A helical surface crowded with carboxylates poses an awkward chemical problem: a binder must replace the water around the charges it covers while also fitting the nonpolar patches between them. Here that surface belonged to the exodeoxyribonuclease 7 small subunit from Micrococcales, where glutamates and aspartates were mixed with aliphatic side chains, arginines and a tryptophan.

Target sequence: MESEGTTSEPQELPEDIQALGYEEARDQLFSIVQTLERNQSGLEESIALWERSELLARRCEQWLDGARVRLDRALERQQDVPEESSSQD

Starting antibody Fv: VH: QVQLVQSGAEVKKPGASVKVSCKASGYTFTDYVIHWVRQAPGQGLEWMGYIGPHNGITKYNEKFKGKATMTSDTSASTAYMELSSLRSDDTAVYYCARLFGSPSSDDYWGQGTTVTVSS VL: DIVMTQSPSTLSASVGDRVTITCKASQSVTLWLAWYQQKPGKAPKLLISDASSLASGVPSRFSGSGSGTEFTLTISSLQPDDFATYFCQQSYEAPYTFGQGTKLEIK

Co-folded model of the target and the binder:
């Protein structure tokens, strides 16, 4: 896993983060949070973990934003044409 | 139950190509990265790279750039790895896998595909 | 690349022994270290994730410890089923390198 800088950025996520699907990104984020809560890492390791967690959180947000867009489209189609739509990622 | 089923063993001559398939079932294929790992006879494990099936992003171990090409077909829930310009030292078992560093997500490995390169 | 060095390369032991295998990383991998067991002709099987978390279905005689650059896999009372090859793998930074392996043999 790679980390990007020490500041929040609006830039595209690193490739290794972008490769992750939602479930995998969420699982990795959860693991980092648990690691930080156990307080077993030194300062530099904790900073690296925190920076990685921010990237993973942004990845999860990307997926959730995409799901909202698909849901909005499905609701608009139901208003125009009464049909049963399946939602999926 | 998550399953990764690989294509069968291959015997090739030097200079040929081979394409190994890895069909996933039991989960949503695009949710997880597929990794490729090789093991030469009597040797250890080498990480070769991964592909993110939902967007096709790949990462290769530099050792295998130009040798391996990883692709996927999301409609078939199948990942592929093609090895080009085969040499005898490409003889190995090749695994696809979902690799995790988290206890909440088990690992899953294909059964392995033996590729033998002989003159 | 992060180099993972296991020691020993081969270990002979008897049923009931306590065995310890170490894995040293050339730079910190935090806690992102996994241990695998592999038997001949089979794919590897996850034993330990995140340095110390026991994978589902793995017997409690297996344990992992360490962080940063040095990690240990311990089998507290060796069973016949435990004769296999063991690998560590870091997942901190690509390429996600494995150690060279430790073959655990019956004495």
């Amino acid at each position: 896993m790679e980390s990007e800088g020490t500041t929040s950025e609006p830039q595209e996520l690193p490739e290794d983060i972008q490769a992750l699907g939602y479930e995998e990104a969420r699982d990795q984020l959860f693991s980092i949070v648990q690691t930080l809560e156990r307080n077993q890492s030194g300062l530099e390791e904790s900073i690296a973990l925190w920076e990685r967690s921010e990237l993973l959180a942004r990845r999860c947000e990307q997926w959730l934003d995409g799901a909202r867009v698909r849901l909005d489209r499905a609701l608009e189609r139901q208003q125009d044409v009464p049909e049963e739509s399946s939602s999926q990622d | 139950q998550v399953q990764l089923v690989q294509s069968g063993a291959e015997v090739k001559k030097p200079g040929a190509s081979v394409k190994v398939s890895c069909k996933a079932s039991g989960y949503t294929f695009t949710d997880y990265v597929i990794h490729w790992v090789r093991q030469a006879p009597g040797q250890g494990l080498e990480w070769m790279g991964y592909i993110g099936p939902h967007n096709g992003i790949t990462k290769y171990n530099e050792k295998f750039k130009g040798k391996a090409t990883m692709t996927s077909d999301t409609s078939a829930s199948t990942a592929y790895m093609e090895l080009s310009s085969l040499r005898s030292d490409d003889t190995a078992v090749y695994y696809c896998a979902r690799l995790f560093g988290s206890p909440s997500s088990d690992d899953y490995w294909g059964q392995g595909t033996t590729v033998t390169v002989s003159s | 690349d992060i180099v993972m060095t296991q020691s020993p390369s081969t270990l002979s032991a008897s049923v009931g022994d306590r065995v310890t295998i170490t894995c040293k990383a050339s730079q910190s991998v935090t806690l992102w270290l996994a241990w695998y067991q592999q038997k001949p002709g089979k794919a590897p099987k996850l034993l330990i994730s995140d340095a110390s978390s026991l994978a589902s279905g793995v017997p409690s005689r297996f344990s992992g410890s360490g962080s940063g650059t040095e990690f240990t896999l311990t089998i507290s009372s060796l069973q016949p089923d435990d004769f296999a090859t063991y690998f560590c793998q870091q997942s901190y930074e690509a390429p996600y390198t494995f150690g060279q392996g430790t073959k655990l043999e019956i004495k």

All structures and effects described here were predicted, and none came from a binding measurement. Binder residues carry the prefix HC (heavy chain) or LC (light chain), and unprefixed residues belong to the target. Numbering is sequential along each chain.

## Candidate 1

HC Tyr50Arg and HC Ile57Asn were combined with LC Glu93Met. In CDR-H2, the tyrosine had rested on Asp16 and Ala19, and the isoleucine on Glu15, Gln18 and Ala19. The CDR-L3 glutamate had no steady partner.

The candidate was far inferior to the starting design by the score, and it could not be placed reliably on the target. Adding a cation near acidic residues may not have made up for disturbing the packing around Ala19.

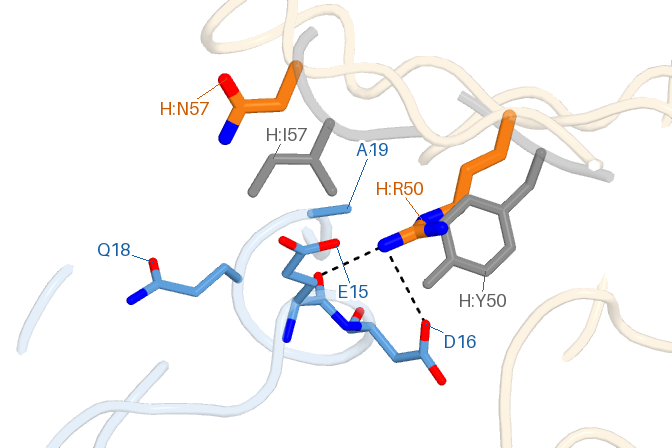
HC Tyr50Arg and HC Ile57Asn, with old side chains in gray, new ones in orange, and target Glu15, Asp16, Gln18 and Ala19 in blue. Throughout, dashed lines are the polar contacts of just the one model drawn; the text counts only contacts that most of the models share.

## Candidate 2

The mutations were HC Val33Ser, HC Ile57Lys and LC Trp32Phe. The CDR-H1 valine had packed against Ala19, Leu20 and Glu24, the isoleucine against Glu15, Gln18 and Ala19, and the CDR-L1 tryptophan against the target's Ile32, Leu49 and Arg52.

This set underperformed the starting design in silico. Its binding geometry was uncertain, but polar replacements around Ala19 were again a plausible cause.

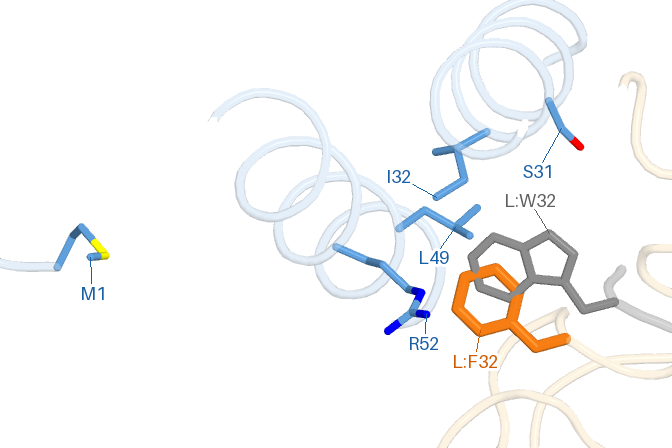
LC Trp32Phe with target Ser31, Ile32, Leu49 and Arg52.

## Candidate 3

HC Val33Met lengthened the side chain over Ala19, Leu20 and Glu24. It came with HC His54Gln, where histidine had touched Ala19 and Trp63 and hydrogen-bonded to Arg59, and HC Thr58Asn, where threonine had grazed Glu15.

Predicted binding was essentially unchanged, and the starting design was kept. Methionine preserved the valine's contacts, including a hydrogen bond from its backbone to Glu24, while glutamine retained Arg59 and Trp63. Each apparently did much of its predecessor's job.

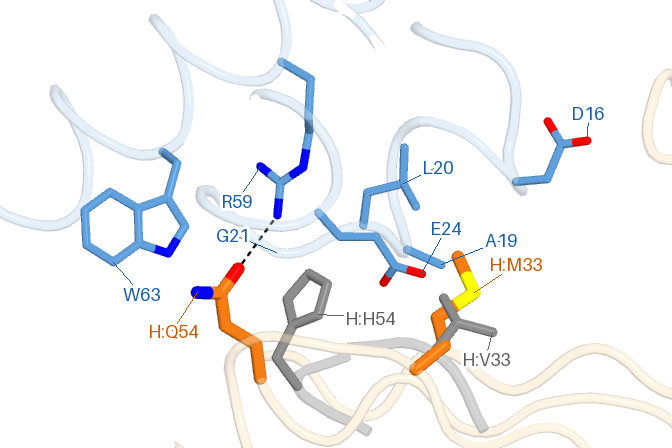
HC Val33Met and HC His54Gln with target Ala19, Leu20, Glu24, Arg59 and Trp63.

## Candidate 4

HC Val33Ile enlarged the same valine, and LC Trp32Phe shrank the ring against Ile32, Leu49 and Arg52. HC Ser105Asp altered a CDR-H3 residue with no lasting target contact.

The combination was computed to be neutral and was set aside. Isoleucine and phenylalanine kept the old partners, and the aspartate found none. Both packing sites seemed to accept conservative changes, which suggested that the heavy-chain mutations had been the liability in candidate 2.

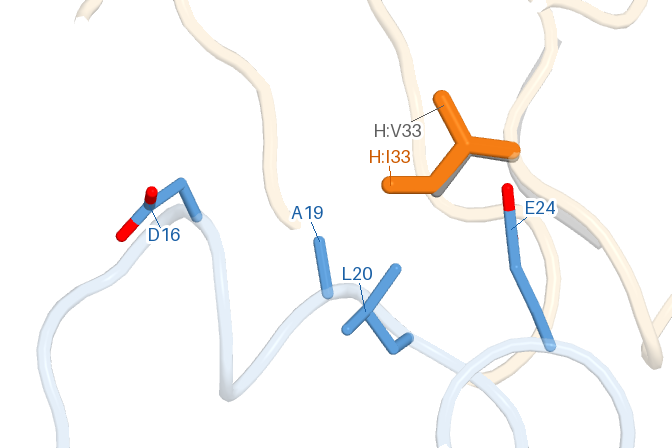
HC Val33Ile with target Asp16, Ala19, Leu20 and Glu24.

## Candidate 5

HC His54Asn replaced the histidine beside Ala19, Arg59 and Trp63. In CDR-L1, LC Thr30Val removed a hydroxyl next to Glu45 and Leu49, and LC Trp32Tyr changed the ring lying on Ile32, Leu49 and Arg52.

Together they were predicted to strengthen binding, and this became the best design so far. Asparagine hydrogen-bonded to both Arg59 and the Ala19 backbone, valine additionally reached Ala48, and tyrosine kept Leu49 and Arg52. Elsewhere, HC Tyr32 bonded to Asp27 and HC Lys59 formed a salt bridge with Glu15, although some other contacts lapsed. A short amide able to donate and accept hydrogen bonds may have suited its site, but no mutation could be credited alone.

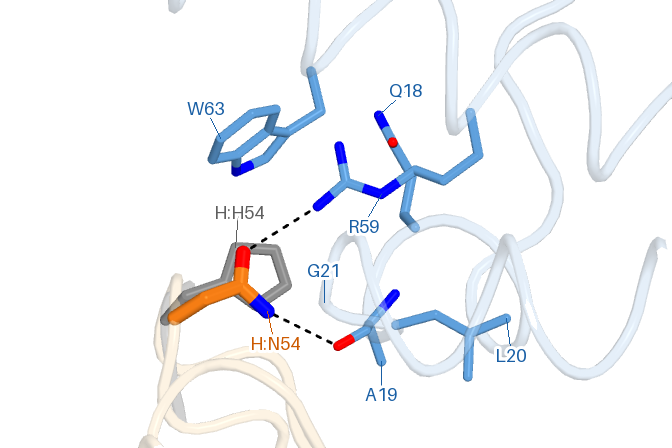
HC His54Asn with target Ala19, Gly21, Arg59 and Trp63.

## Candidate 6

HC Asp31Tyr and HC Tyr32Asp swapped neighbors in CDR-H1. The aspartate had sat close to Glu23, while the tyrosine had covered Glu23 and Glu24 and bonded to Asp27. LC Asp50Ser replaced a hydrogen-bond partner of Ser31.

These changes were expected to reduce affinity sharply relative to candidate 5, and no dependable pose emerged. The swap probably put a carboxylate among acidic target residues, trading a hydrogen bond for repulsion.

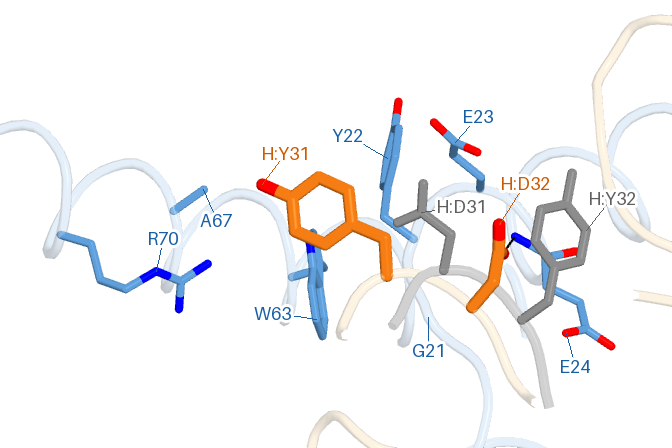
HC Asp31Tyr and HC Tyr32Asp with target Gly21, Tyr22, Glu23, Glu24 and Trp63.

## Candidate 7

HC Gly52Lys added a long side chain where glycine had just reached Ala19. In CDR-H3, HC Phe100Trp changed a residue whose backbone bonded to Gln28, and HC Ser102Asp changed one lying against Asp27.

The result was computed to be highly unfavorable, with no trustworthy model of the complex. Crowding near Ala19 and charge repulsion at Asp27 were both reasonable suspects.

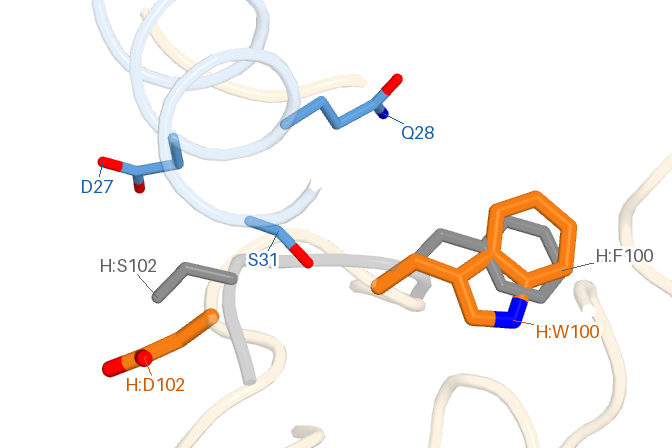
HC Ser102Asp and HC Phe100Trp, laid onto the earlier design's pose, with target Asp27, Gln28 and Ser31.

## Candidate 8

HC Asp31Asn neutralized the charge beside Glu23, and HC Tyr32Thr removed the ring contacting Glu23, Glu24 and Asp27. HC Tyr50Phe altered a residue that touched Ala19 and bonded to the Asp16 backbone.

In silico, the candidate was on a par with candidate 5, which stayed in place. Asparagine hydrogen-bonded to Glu23 and phenylalanine lay across Glu15, Asp16 and Ala19, but threonine reached only Glu24. Relief of repulsion may have been offset by losing the bond to Asp27.

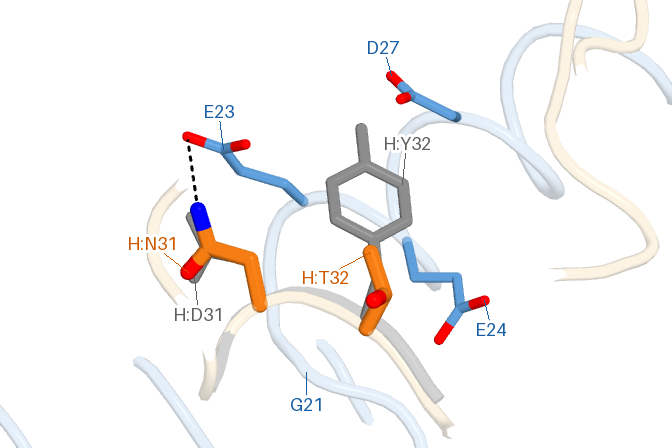
HC Asp31Asn and HC Tyr32Thr with target Gly21, Glu23, Glu24 and Asp27.

## Candidate 9

Three tyrosines were replaced through HC Tyr32His, LC Tyr32Arg and LC Tyr96Val. The first had engaged Glu23, Glu24 and Asp27, the second had leaned on Leu49 and Arg52, and the third had brushed Asp16.

This design was inferior by the score. Histidine kept only Glu24, valine had no stable contact, and the new arginine lost the ring's packing and sat near Arg52. Like charges probably contributed, since even an acidic target has locally positive patches.

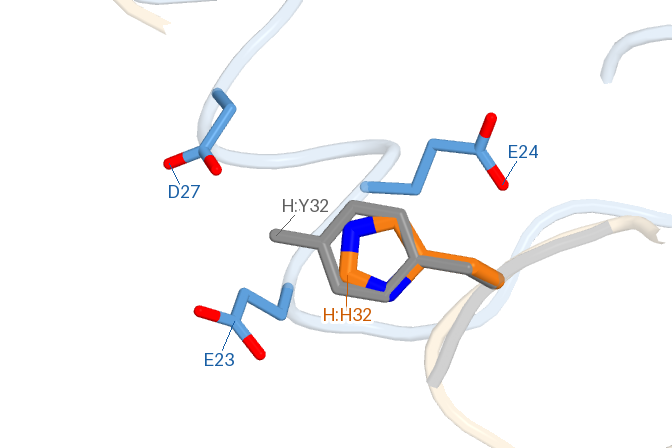
HC Tyr32His with target Glu23, Glu24 and Asp27.

## Candidate 10

HC Asp31His was made alone. The aspartate had pressed against the similarly charged Glu23 and shared a backbone hydrogen bond with Glu24.

The mutant outperformed candidate 5 in silico and became the best design so far. Histidine packed against Tyr22, Glu23 and Trp63, with hydrogen bonds to the backbones of Gly21 and Glu23. The gain belonged to this one mutation and probably combined less repulsion with broader packing. Asparagine had also removed the charge in candidate 8, but its companions obscured its effect.

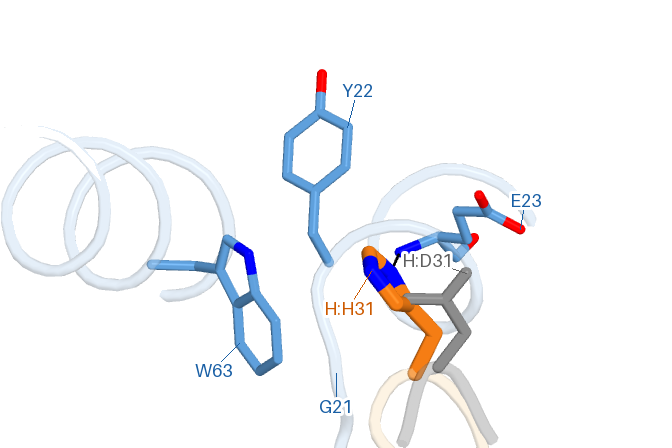
HC Asp31His with target Gly21, Tyr22, Glu23 and Trp63.

## Candidate 11

HC Tyr32Arg replaced the ring that covered Glu23 and Glu24 and bonded to Asp27. With it came HC Tyr50Ile, at a contact with Ala19, and HC Leu99Phe, at a CDR-H3 position on the fringe of Glu24.

The trio was expected to enhance affinity over candidate 10, and all were carried forward. Arginine kept the Glu24 packing and formed a salt bridge with Asp27, isoleucine settled against Asp16, and phenylalanine stayed peripheral. HC His31 now bonded to the Glu23 side chain, giving up its bonds to the target backbone and its Trp63 contact. The salt bridge was an appealing explanation, though it was not tested separately.

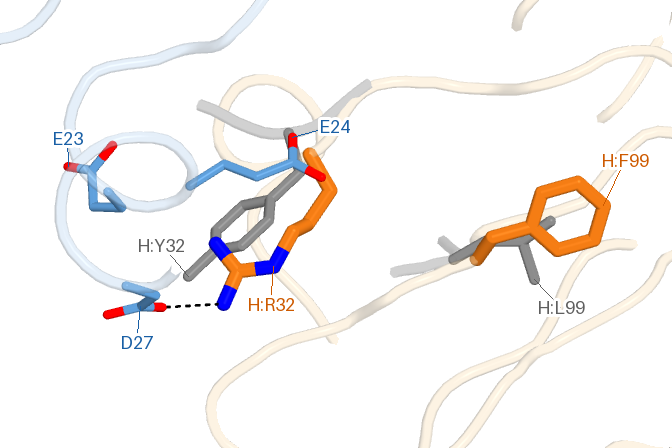
HC Tyr32Arg and HC Leu99Phe with target Glu23, Glu24 and Asp27.

## Candidate 12

The single mutation LC Ala94Phe put an aromatic ring on a CDR-L3 residue that had lain against Asp16.

It was predicted to weaken binding greatly compared with candidate 11, and the complex could no longer be modelled with confidence. Most likely, a space that fitted a methyl group could not hold a ring beside the carboxylate.

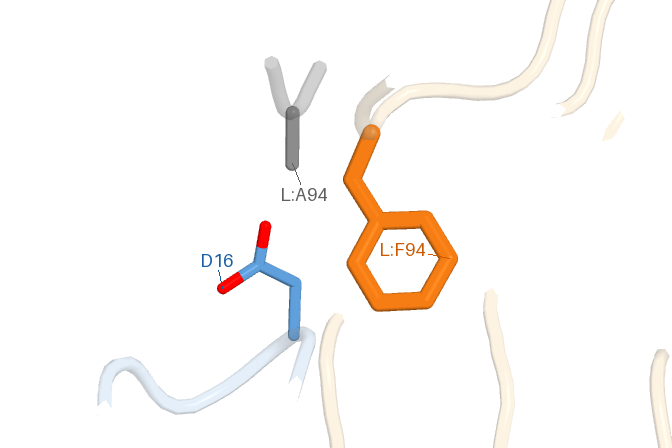
LC Ala94Phe with target Asp16.

## Candidate 13

HC Ser102Lys introduced a positive charge where serine had touched Asp27.

The score hardly moved, and serine was retained. Lysine stretched along Asp27, Gln28 and Ser31 without forming a salt bridge. The added contact perhaps only repaid the cost of ordering and partly desolvating a flexible, charged side chain.

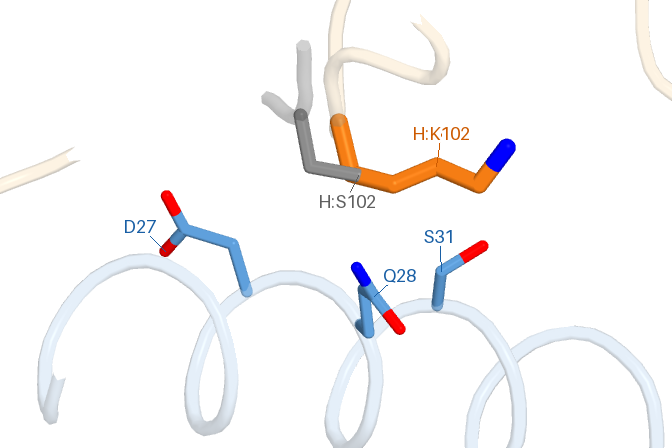
HC Ser102Lys with target Asp27, Gln28 and Ser31.

## Candidate 14

HC Val33Thr added a hydroxyl over Ala19, Leu20 and Glu24, HC Asn54Ser shortened the residue spanning Ala19, Gly21 and Arg59, and HC Ser102Arg replaced the serine at Asp27.

No clear change in affinity was predicted, so candidate 11 remained the best design so far. Threonine kept the valine's packing and added a hydrogen bond to Glu24, whereas the new serine and arginine made only glancing contacts. A gain at one site may have balanced a loss at another.

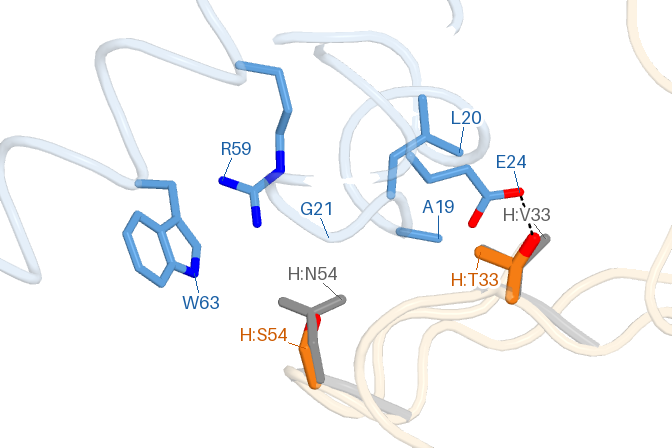
HC Val33Thr and HC Asn54Ser with target Ala19, Leu20, Gly21, Glu24 and Arg59.

## Candidate 15

LC Val30Gly removed a side chain resting on Glu45 and Leu49. LC Ser91Arg changed a residue at the edge of Arg52, and LC Tyr92Leu changed one whose backbone bonded to that arginine.

The candidate underperformed by a wide margin in silico. Glycine scarcely reached Glu45, the new arginine remained marginal to Arg52, and leucine preserved the backbone bond. Lost packing, a looser loop or extra positive charge could have contributed, but the contacts did not fully explain so large a drop.

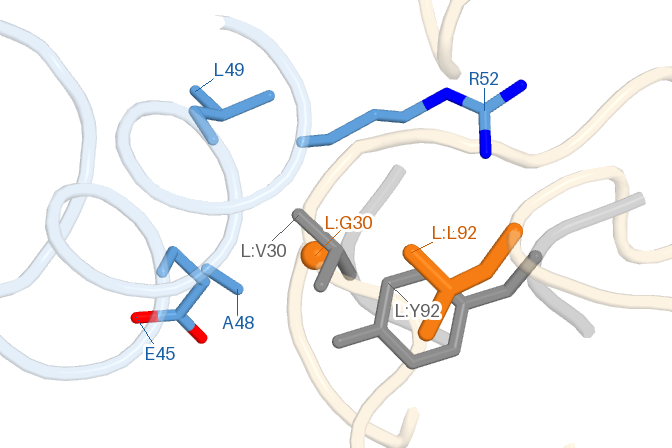
LC Val30Gly and LC Tyr92Leu with target Glu45, Ala48, Leu49 and Arg52.

## Candidate 16

HC Phe99Tyr and LC Ser91Ala altered residues that had skimmed Glu24 and Arg52, respectively. LC Tyr96Phe took the hydroxyl from a tyrosine that by now packed against Asp16 and hydrogen-bonded to it.

These mutations were computed to be strongly unfavorable. LC Phe96 lost the bond and most of its contact with Asp16, HC Tyr99 had no steady partner, and LC Ala91 stayed peripheral. HC Asn54 also slipped off Gly21. Depriving Asp16 of a donor was the most direct explanation, although the other mutations might have disturbed the loops.

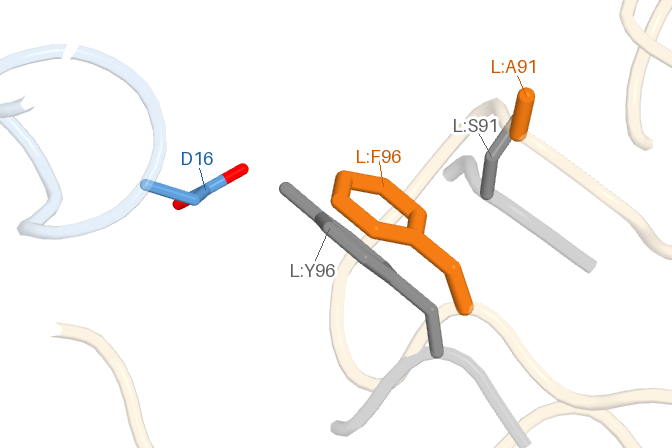
LC Tyr96Phe and LC Ser91Ala with target Asp16.

## What the predictions favored

Candidate 11 was the best design overall, far superior to the start by the score, with an interface modelled at moderate confidence. It carried HC Asp31His, HC Tyr32Arg, HC Tyr50Ile, HC His54Asn, HC Leu99Phe, LC Thr30Val and LC Trp32Tyr.

Final sequence: VH: QVQLVQSGAEVKKPGASVKVSCKASGYTFTHRVIHWVRQAPGQGLEWMGIIGPNNGITKYNEKFKGKATMTSDTSASTAYMELSSLRSDDTAVYYCARFFGSPSSDDYWGQGTTVTVSS VL: DIVMTQSPSTLSASVGDRVTITCKASQSVVLYLAWYQQKPGKAPKLLISDASSLASGVPSRFSGSGSGTEFTLTISSLQPDDFATYFCQQSYEAPYTFGQGTKLEIK

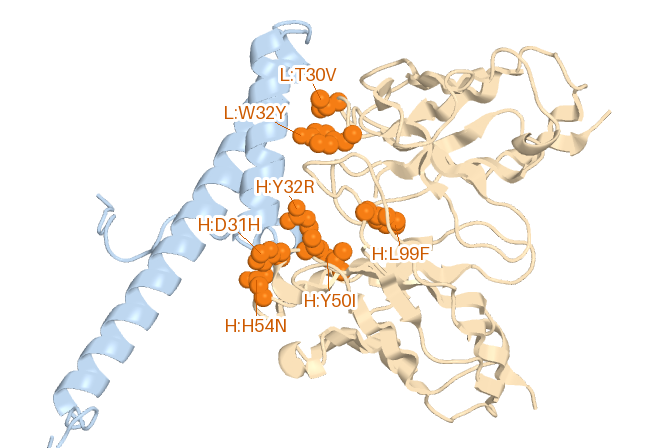
The whole final complex, with the target in pale blue, the binder in pale orange and side chains that differ from the start as orange spheres.

Opposite Glu23, Glu24 and Asp27, the predictions favored neutral or positive hydrogen-bond donors, namely HC His31, the only gain isolated to one mutation, and HC Arg32. Around Ala19 they favored nonpolar packing from HC Val33 and HC Ile57, with the small amide of HC Asn54 linking the target backbone to Arg59. Methionine, isoleucine and threonine each preserved the packing of HC Val33. Asp16 was best served by HC Ile50, a small LC Ala94 and the hydroxyl of LC Tyr96, while the Leu49 patch suited an aliphatic LC Val30 and an aromatic LC Tyr32.

The clearest thing to avoid was bulk in place of LC Ala94. Combined mutations also argued, less directly, against acids facing Asp27, cations facing Arg52, a long side chain replacing HC Gly52, polar replacements for HC Ile57, and loss of the LC Val30 side chain or the LC Tyr96 hydroxyl. Added positive charge was not enough by itself: the predictions favored it where it formed a defined salt bridge and left the packing around Ala19 and Leu49 largely intact.